Scientist: A tryptophan on a strand stands out at this site, near a methionine-bearing helix and several acidic side chains. The target is a deiodinase-like protein from an unclassified Algoriphagus.

Its sequence is: MNQFKFDQIGVQPGEKLPNLEVWSISGKAQSLSEITANTKQTVLITGSYTCDKTRSNLNAIDSLSKIYDEHIAFYLVNTIEAHPIDTQSPYSGEQEPWLAEDNLEAGIEAPQPNTMGERMDLAERWQSEQEIEIPIILDGPENGFWIQAGQGPNTIMVLSQEGEVVYKQPWFDAGELGSFLEESNY

The starting minibinder, 64 residues long, is: QTLEEIIALLFKFLTLTEFAKLMRKYKNGELSIKELEIHVKYGKENYPRRRGFFRRRPFFRRRR

The predicted pose of the binder on its target:
């Protein structure tokens, strides 16, 4: 299957994202409209504990969040695990687990959560172990945000206050995101 | 018990699919809060069955 048509999957720039339900790491239900309501723009970045690409980008994410903290909210959206130890990766055609080399070297291992409680617990572990300073929200049990974001392990969406997708990246790129945020806000 | 307390328990005992289906019924008015509490009880009873689902497969013999 062609998994690499992210620009054709989910909502596209200029469209409104469905008002999906997401969950705080404490298990409280929220809607995306509630999350976007208090800032001009909201940056939503998909990731997971076992995504080595998300991990490699955390310093850049933290830096950008501090530069733009007055008018732009940043969130990591914890989606389906990229490299779980106990089941097929969503990014692999093989049934065997796909253990990322960087994860093996770092001693990072986790199963694919099978309950929302396990997703919540793994997100708390992710936040603590990797010293994540921006808030993490949890994708829902049907992976609705992951689907709308293009089904990638480390994607970006930028939403307006009204929930319109104003920018989307299939793979996180700090330089391009920074350029977009600078031009949009100044 | 509040809805939030019941959800926290359902988080522990229902798979993602079971949780999504149950909450859809609740939001559609097909279940009461008391009926959700009954599902907490049944989820608890099914919990041991799912423990094997989370075990890693045994490491196979190394290959040369």
């Amino acid at each position: 299957m062609n998994q690499f048509k992210f620009d054709q999957i989910g909502v596209q720039p200029g469209e409104k994202l469905p008002n999906l339900e997401v969950w705080s790491i404490s298990g409280k239900a929220q809607s995306l409209s509630e999350i976007t309501a208090n800032t001009k723009q909201t940056v939503l970045i998909t990731g997971s504990y076992t995504c080595d690409k998300t991990r490699s980008n955390l310093n850049a994410i933290d830096s950008l969040s501090k530069i733009y903290d007055e008018h732009i909210a940043f969130y990591l959206v914890n989606t389906i695990e990229a490299h779980p130890i106990d089941t097929q990766s969503p990014y692999s055609g093989e049934q065997e687990p796909w253990l990322a080399e960087d994860n093996l070297e770092a001693g990072i291992e986790a199963p694919q959560p099978n309950t929302m409680g396990e997703r919540m617990d793994l997100a708390e572990r992710w936040q603590s172990e990797q010293e994540i300073e921006i808030p993490i929200i949890l994708d829902g049990p049907e992976n609705g945000f992951w689907i709308q974001a293009g089904q990638g392990p480390n994607t970006i969406m930028v939403l307006s206050q009204e929930g319109e997708v104003v920018y989307k990246q299939p793979w996180f790129d700090a330089g391009e995101l920074g350029s977009f945020l600078e031009e949009s806000n100044y | 018990q509040t809805l939030e307390e019941i959800i926290a328990l359902l988080f522990k005992f229902l798979t993602l699919t079971e949780f999504a289906k149950l909450m859809r019924k609740y939001k559609n008015g097909e279940l009461s809060i008391k009926e959700l509490e009954i599902h907490v009880k049944y989820g608890k009873e099914n919990y041991p069955r799912r423990r094997g689902f989370f075990r890693r497969r045994p490491f196979f013999r190394r290959r040369r």

How do they meet?

Colleague: All structures and binding effects here are computed, with nothing measured. The binder's Phe11 rests against the target's Trp23, Met116 and Met120, and its Leu16 and Phe19 lie by Met116 and Pro141. Binder residues Arg24 and Lys27 form salt bridges with the target's Glu142 and Glu21. Each candidate is compared with the parent, the best design so far.

Scientist: What does F13Y+F54K+R61S do to the binder?

Colleague: It gives a predicted gain and becomes the parent. The pose shifts, but Tyr13 only grazes the target's Thr115, and positions 54 and 61 make no lasting contact before or after. These contacts don't explain the gain.

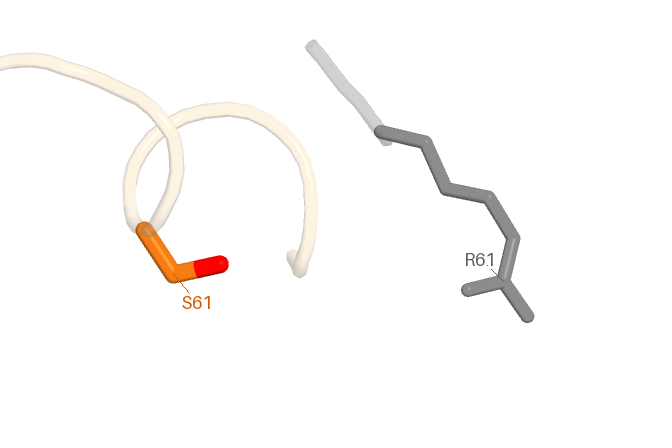
R61S, with the old binder laid onto the new pose and no target residue near enough to draw; close-ups show old side chains gray, new ones orange and target residues blue. Only one of the repeated predictions is pictured each time, with dashes for its possible hydrogen bonds; the text follows the consensus of the predictions, so the two can differ.

Scientist: And L16E+Y47L+R51Q+R63Q?

Colleague: Predicted binding is far weaker, with no reliable pose. The parent's Leu16 nestles against the target's Met116 and Pro141, where a charged glutamate probably fits poorly. The binder also gives up Arg51, the salt-bridge partner of the target's Glu118, so the cause may be shared.

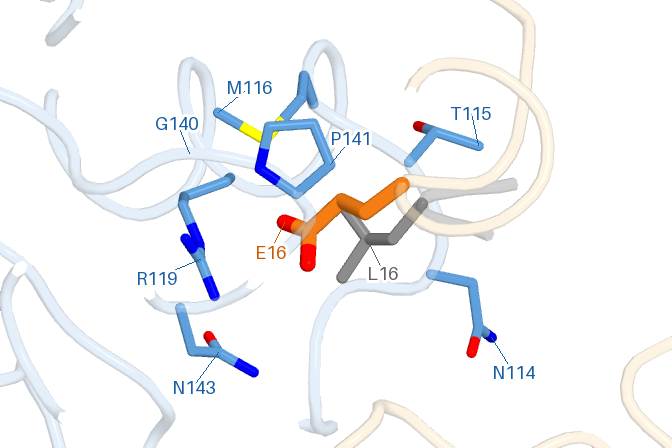
L16E among target residues including Asn114, Met116 and Pro141.

Scientist: What about L16M+P48A?

Colleague: That is a large predicted gain, and both mutations carry forward. Met16 keeps leucine's contacts, including the backbone hydrogen bond to the target's Asn114, and also reaches Pro113 and Arg119. A longer, flexible side chain plausibly fills this spot better. Ala48 stays off the target, but replacing a helical proline may steady helix 3, where the binder's Tyr47 now leans on the target's Glu118. Either mutation could contribute.

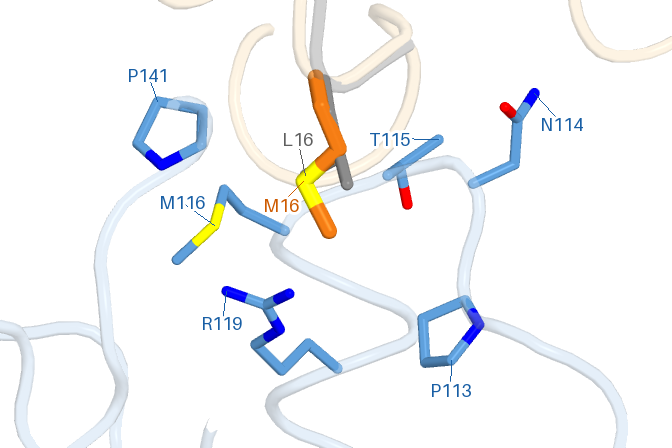
L16M with target residues including Pro113, Met116, Arg119 and Pro141.

Scientist: How does K12R+F19H fare?

Colleague: It is predicted to diminish binding. Arg12 adds a salt bridge to the target's Asp121, but His19 touches Pro141 instead of Met116. The pose moves, and the binder's Phe11 loses its backbone hydrogen bonds to Met116 and Gly117. A more polar ring may suit this greasy patch less well.

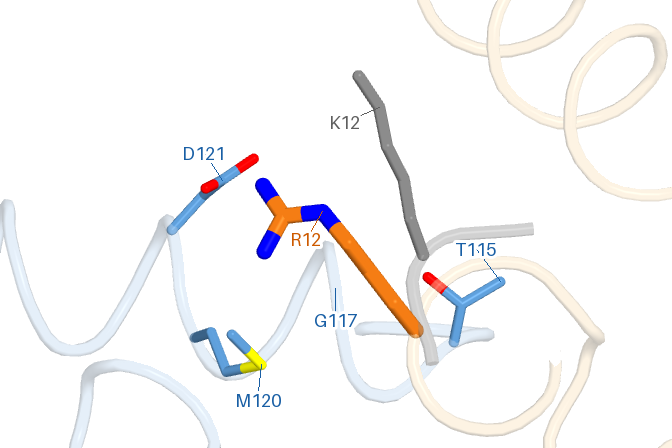
K12R near the target's Thr115, Gly117, Met120 and Asp121.

Scientist: Then F11Y+M16L+E18D+S61R?

Colleague: The predicted loss is large. Tyr11 hydrogen-bonds to the backbone of the target's Gly27, but Leu16 no longer reaches Pro113 or Arg119, and the binder's Tyr47 loses its hydrogen bond to Glu118. Positions 18 and 61 stay clear of the target. This fits a preference for methionine at 16 without isolating it.

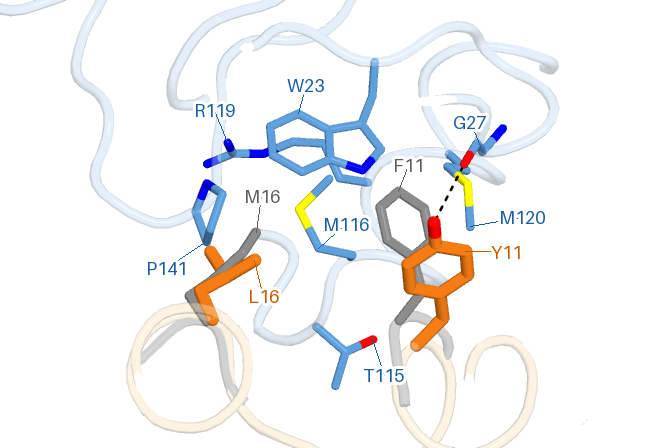
F11Y and M16L with target residues including Trp23, Gly27, Met116 and Pro141.

Scientist: Where does K12D+L14A+K27R+R62L land?

Colleague: Predicted binding is stronger, making this the parent. Asp12 keeps the backbone hydrogen bond to the target's Thr115, and Arg27 keeps the salt bridge to Glu21. Ala14 and Leu62 only brush the surface. In the shifted pose, the binder's Arg63 gains a salt bridge to the target's Glu124, which may help, though no single mutation can take the credit.

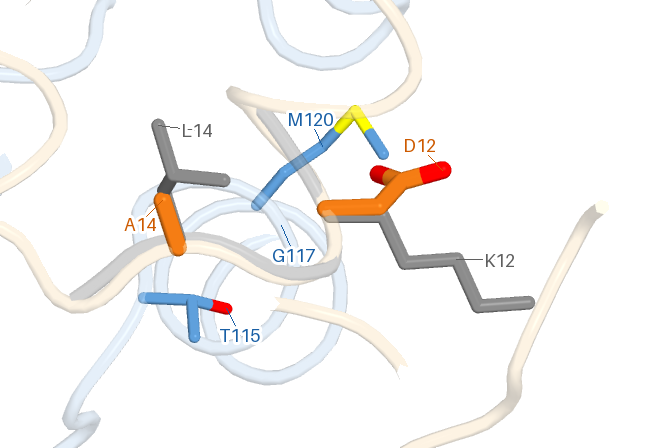
K12D and L14A beside the target's Thr115, Gly117 and Met120.

Scientist: What happens with Q1M+T15P+M23L?

Colleague: A predicted loss. Binder positions 1 and 23 are off the interface, and Pro15 skims the target's Asn114 and Thr115 as threonine does. The pose changes, however, and the binder's Tyr47 loses its hold on Thr115 and Glu118, a possible indirect cause.

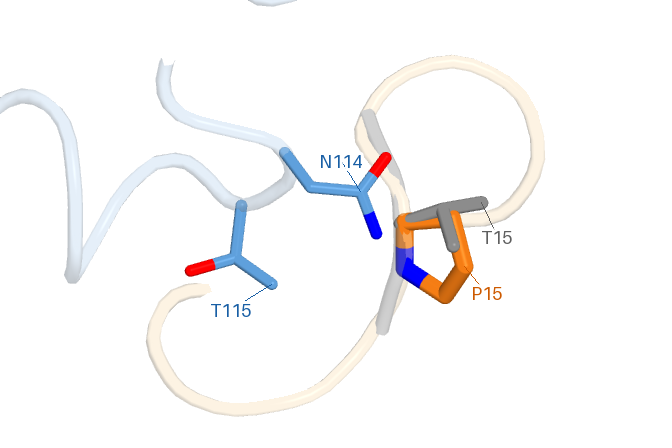
T15P next to the target's Asn114 and Thr115.

Scientist: How about D12S+R24K+Y47N+R63N?

Colleague: This candidate is predicted to diminish binding sharply. Ser12 preserves the backbone bond to the target's Thr115, but Lys24 drops the salt bridge to Glu142, and Asn63 drops those to Asp121 and Glu124. Asn47 hardly reaches Thr115 and Glu118, where tyrosine supplies both a ring and a hydrogen bond. A new bridge from the binder's Arg50 to Glu118 apparently cannot compensate.

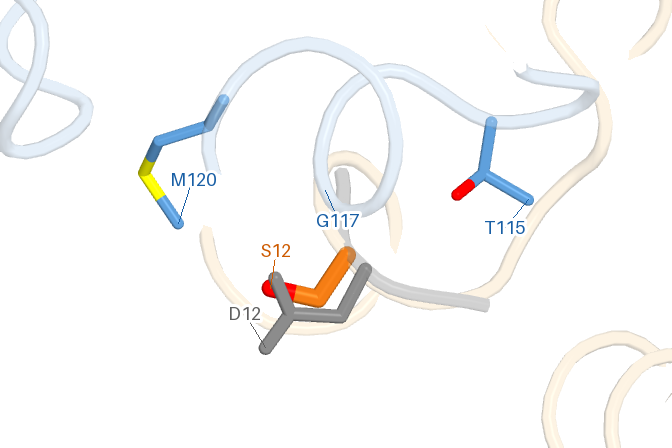
D12S near the target's Thr115, Gly117 and Met120.

Scientist: And Y13S+A14V+R51K+R57L?

Colleague: Predicted binding is much weaker. In the parent, all four residues touch the target only lightly, so their own contacts explain little. The binder settles differently, losing backbone bonds from its Phe11 to the target's Met116 and its Asp12 to Thr115. Peripheral residues may help position the central ones.

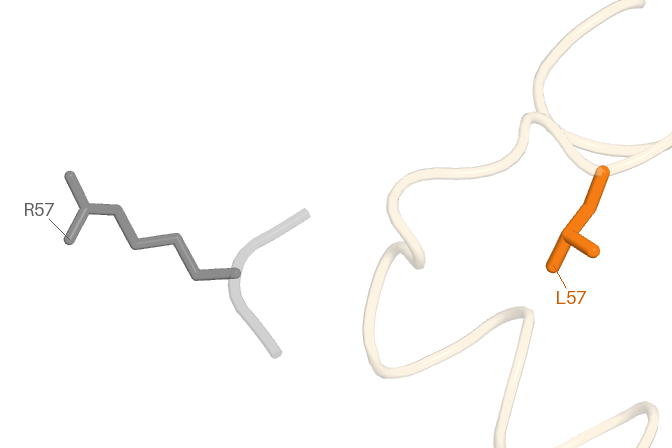
R57L, with the old binder laid onto the new pose and no target residue close enough to show.

Scientist: What comes of F11Y+R24K+R51Y?

Colleague: The result is a predicted loss. Tyr11 adds hydrogen bonds to the target's Trp23 and Gly27, Tyr51 adds one to Glu118, and Lys24 retains the bridge to Glu142. Meanwhile, the binder's Asp12 loses its bond to Thr115, and its Tyr47 loses its bond to Glu118. New hydrogen bonds may simply displace existing ones.

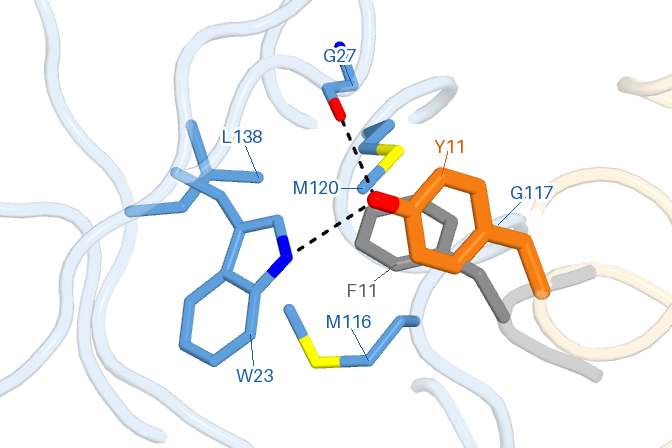
F11Y among target residues including Trp23, Gly27, Met116 and Met120.

Scientist: What of Y13M+A20E+R50K+R51E?

Colleague: It brings a large predicted loss, and no dependable pose emerges. The parent's Ala20 sits against the target's Pro141 and Glu142, and its Arg51 is near Glu118. Glutamates at those positions would put like charges together, so repulsion is a reasonable suspicion.

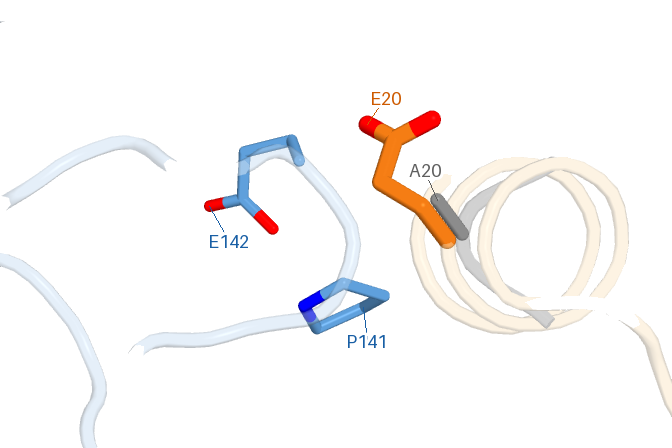
A20E beside the target's Pro141 and Glu142.

Scientist: And the pair Y47L+F60R?

Colleague: Predicted binding falls steeply. Leu47 makes none of tyrosine's contacts with the target's Thr115 and Glu118. Phe60 lies against Pro111, Pro113, Glu118 and Leu122, whereas Arg60 pairs with Asp121 and Glu124, and the binder's Arg63 loses its bridge to Glu124. Salt bridges seem a poor trade for the two aromatic side chains.

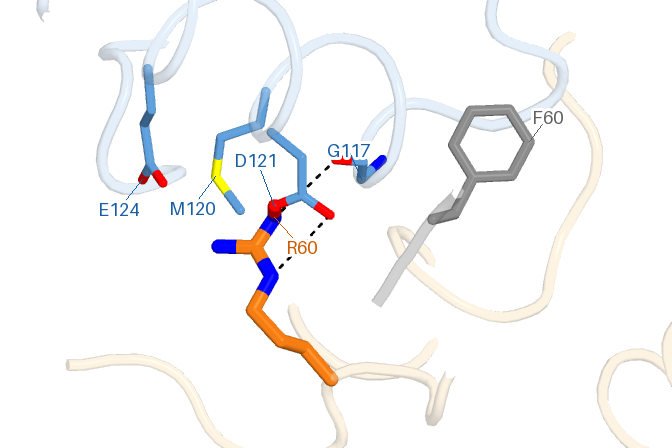
F60R, with the old binder laid onto the new pose, near target residues including Asp121 and Glu124.

Scientist: What does L31I+I38A change?

Colleague: Predicted binding is about the same, and the parent stays. Neither position makes steady contact with the target before or after, which probably explains the tolerance.

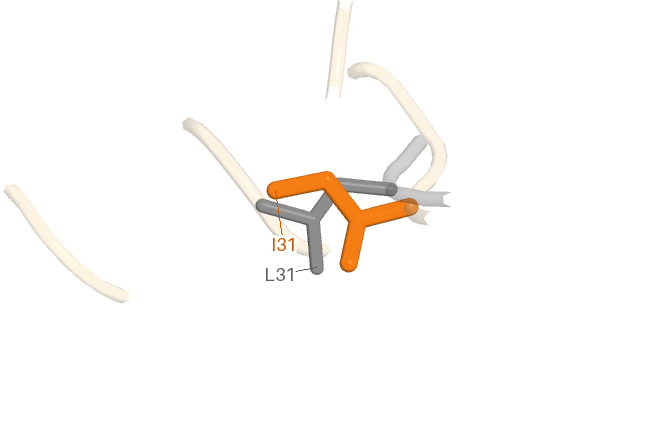
L31I, with no target residue near enough to draw.

Scientist: How does T15V+M16P+F60Y+R63K do?

Colleague: The prediction is a heavy loss, without a trustworthy pose. Proline lacks both methionine's reach and a backbone NH, so it could disrupt the binder's fit around the target's Asn114 and Met116. The contacts of the binder's Phe60 and Arg63 are also at stake, leaving the cause uncertain.

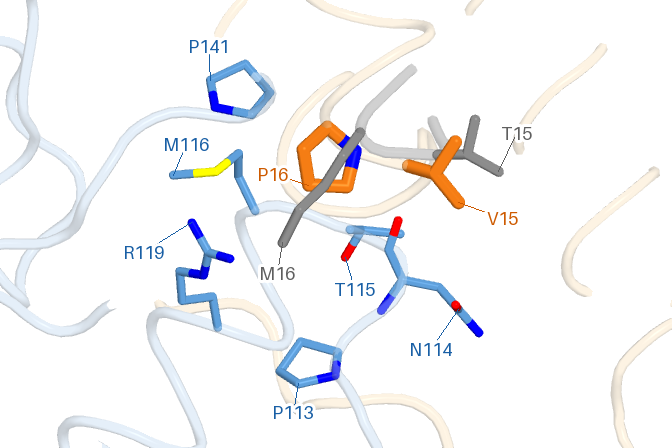
M16P and T15V, laid onto the parent's pose, with target residues including Asn114, Met116 and Pro141.

Scientist: And F11H+D12E+A20R?

Colleague: Far weaker predicted binding, again with no convincing pose. Histidine is smaller and more polar than phenylalanine, probably a poor match for the target's Trp23, Met116 and Met120. Arg20 could complement the target's Glu142 in charge, but may be too bulky for alanine's place.

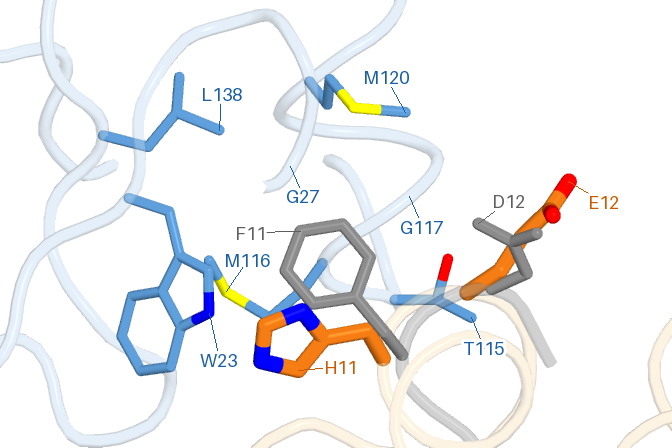
F11H and D12E, laid onto the parent's pose, near target residues including Trp23, Met116 and Met120.

Scientist: What about T15P+L22I?

Colleague: Predicted binding is essentially unchanged, so neither is kept. Pro15 still skims the target's Asn114 and Thr115, and Ile22 makes no lasting contact. The binder's Arg50 gains a bridge to Glu118 while its Arg63 loses one to Glu124. This suggests that T15P alone does not account for the predicted loss with Q1M+T15P+M23L.

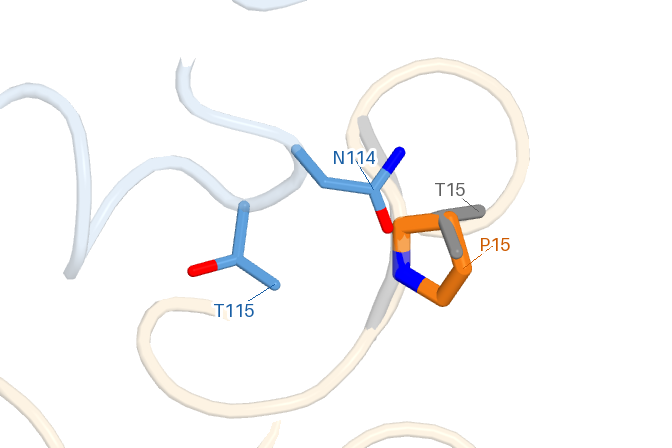
T15P alongside the target's Asn114 and Thr115.

Scientist: Which design comes out best?

Colleague: The one combining F13Y+F54K+R61S, L16M+P48A and K12D+L14A+K27R+R62L. Its interface is modelled with confidence, and predicted binding is far stronger than at the start.

Its sequence is: QTLEEIIALLFDYATMTEFAKLMRKYRNGELSIKELEIHVKYGKENYARRRGFKRRRPFFSLRR

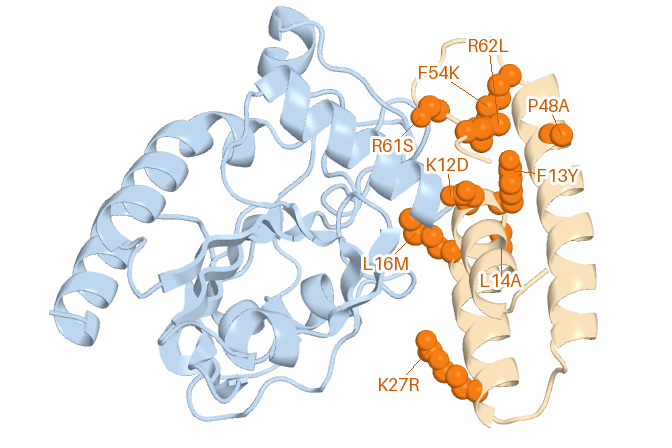
The final complex, with the target pale blue, the binder pale orange and side chains that differ from the start as orange spheres.

Scientist: So what does this target want from a binder?

Colleague: The predictions favor a hydrophobic center: Phe11 against the target's Trp23, Met116 and Met120, Met16 reaching from Pro113 to Pro141, and Phe19 and a small Ala20 beside Pro141. Backbone hydrogen bonds tie binder positions 11, 12 and 16 to the target's stretch from Asn114 to Gly117. The binder's Tyr47 offers a ring and hydroxyl to Glu118, while its Phe59 and Phe60 cover the area around the target's Pro111. At the rim, binder arginines at 24, 27 and 63 meet Glu142, Glu21 and the Asp121 and Glu124 pair, respectively.

Since the mutations come in groups, individual preferences remain inferences. The predictions argue against more polar rings at binder positions 11 and 19, glutamate or proline at 16, bulky residues at 20, acids facing the target's glutamates, and giving up the aromatic side chains at 47 and 60.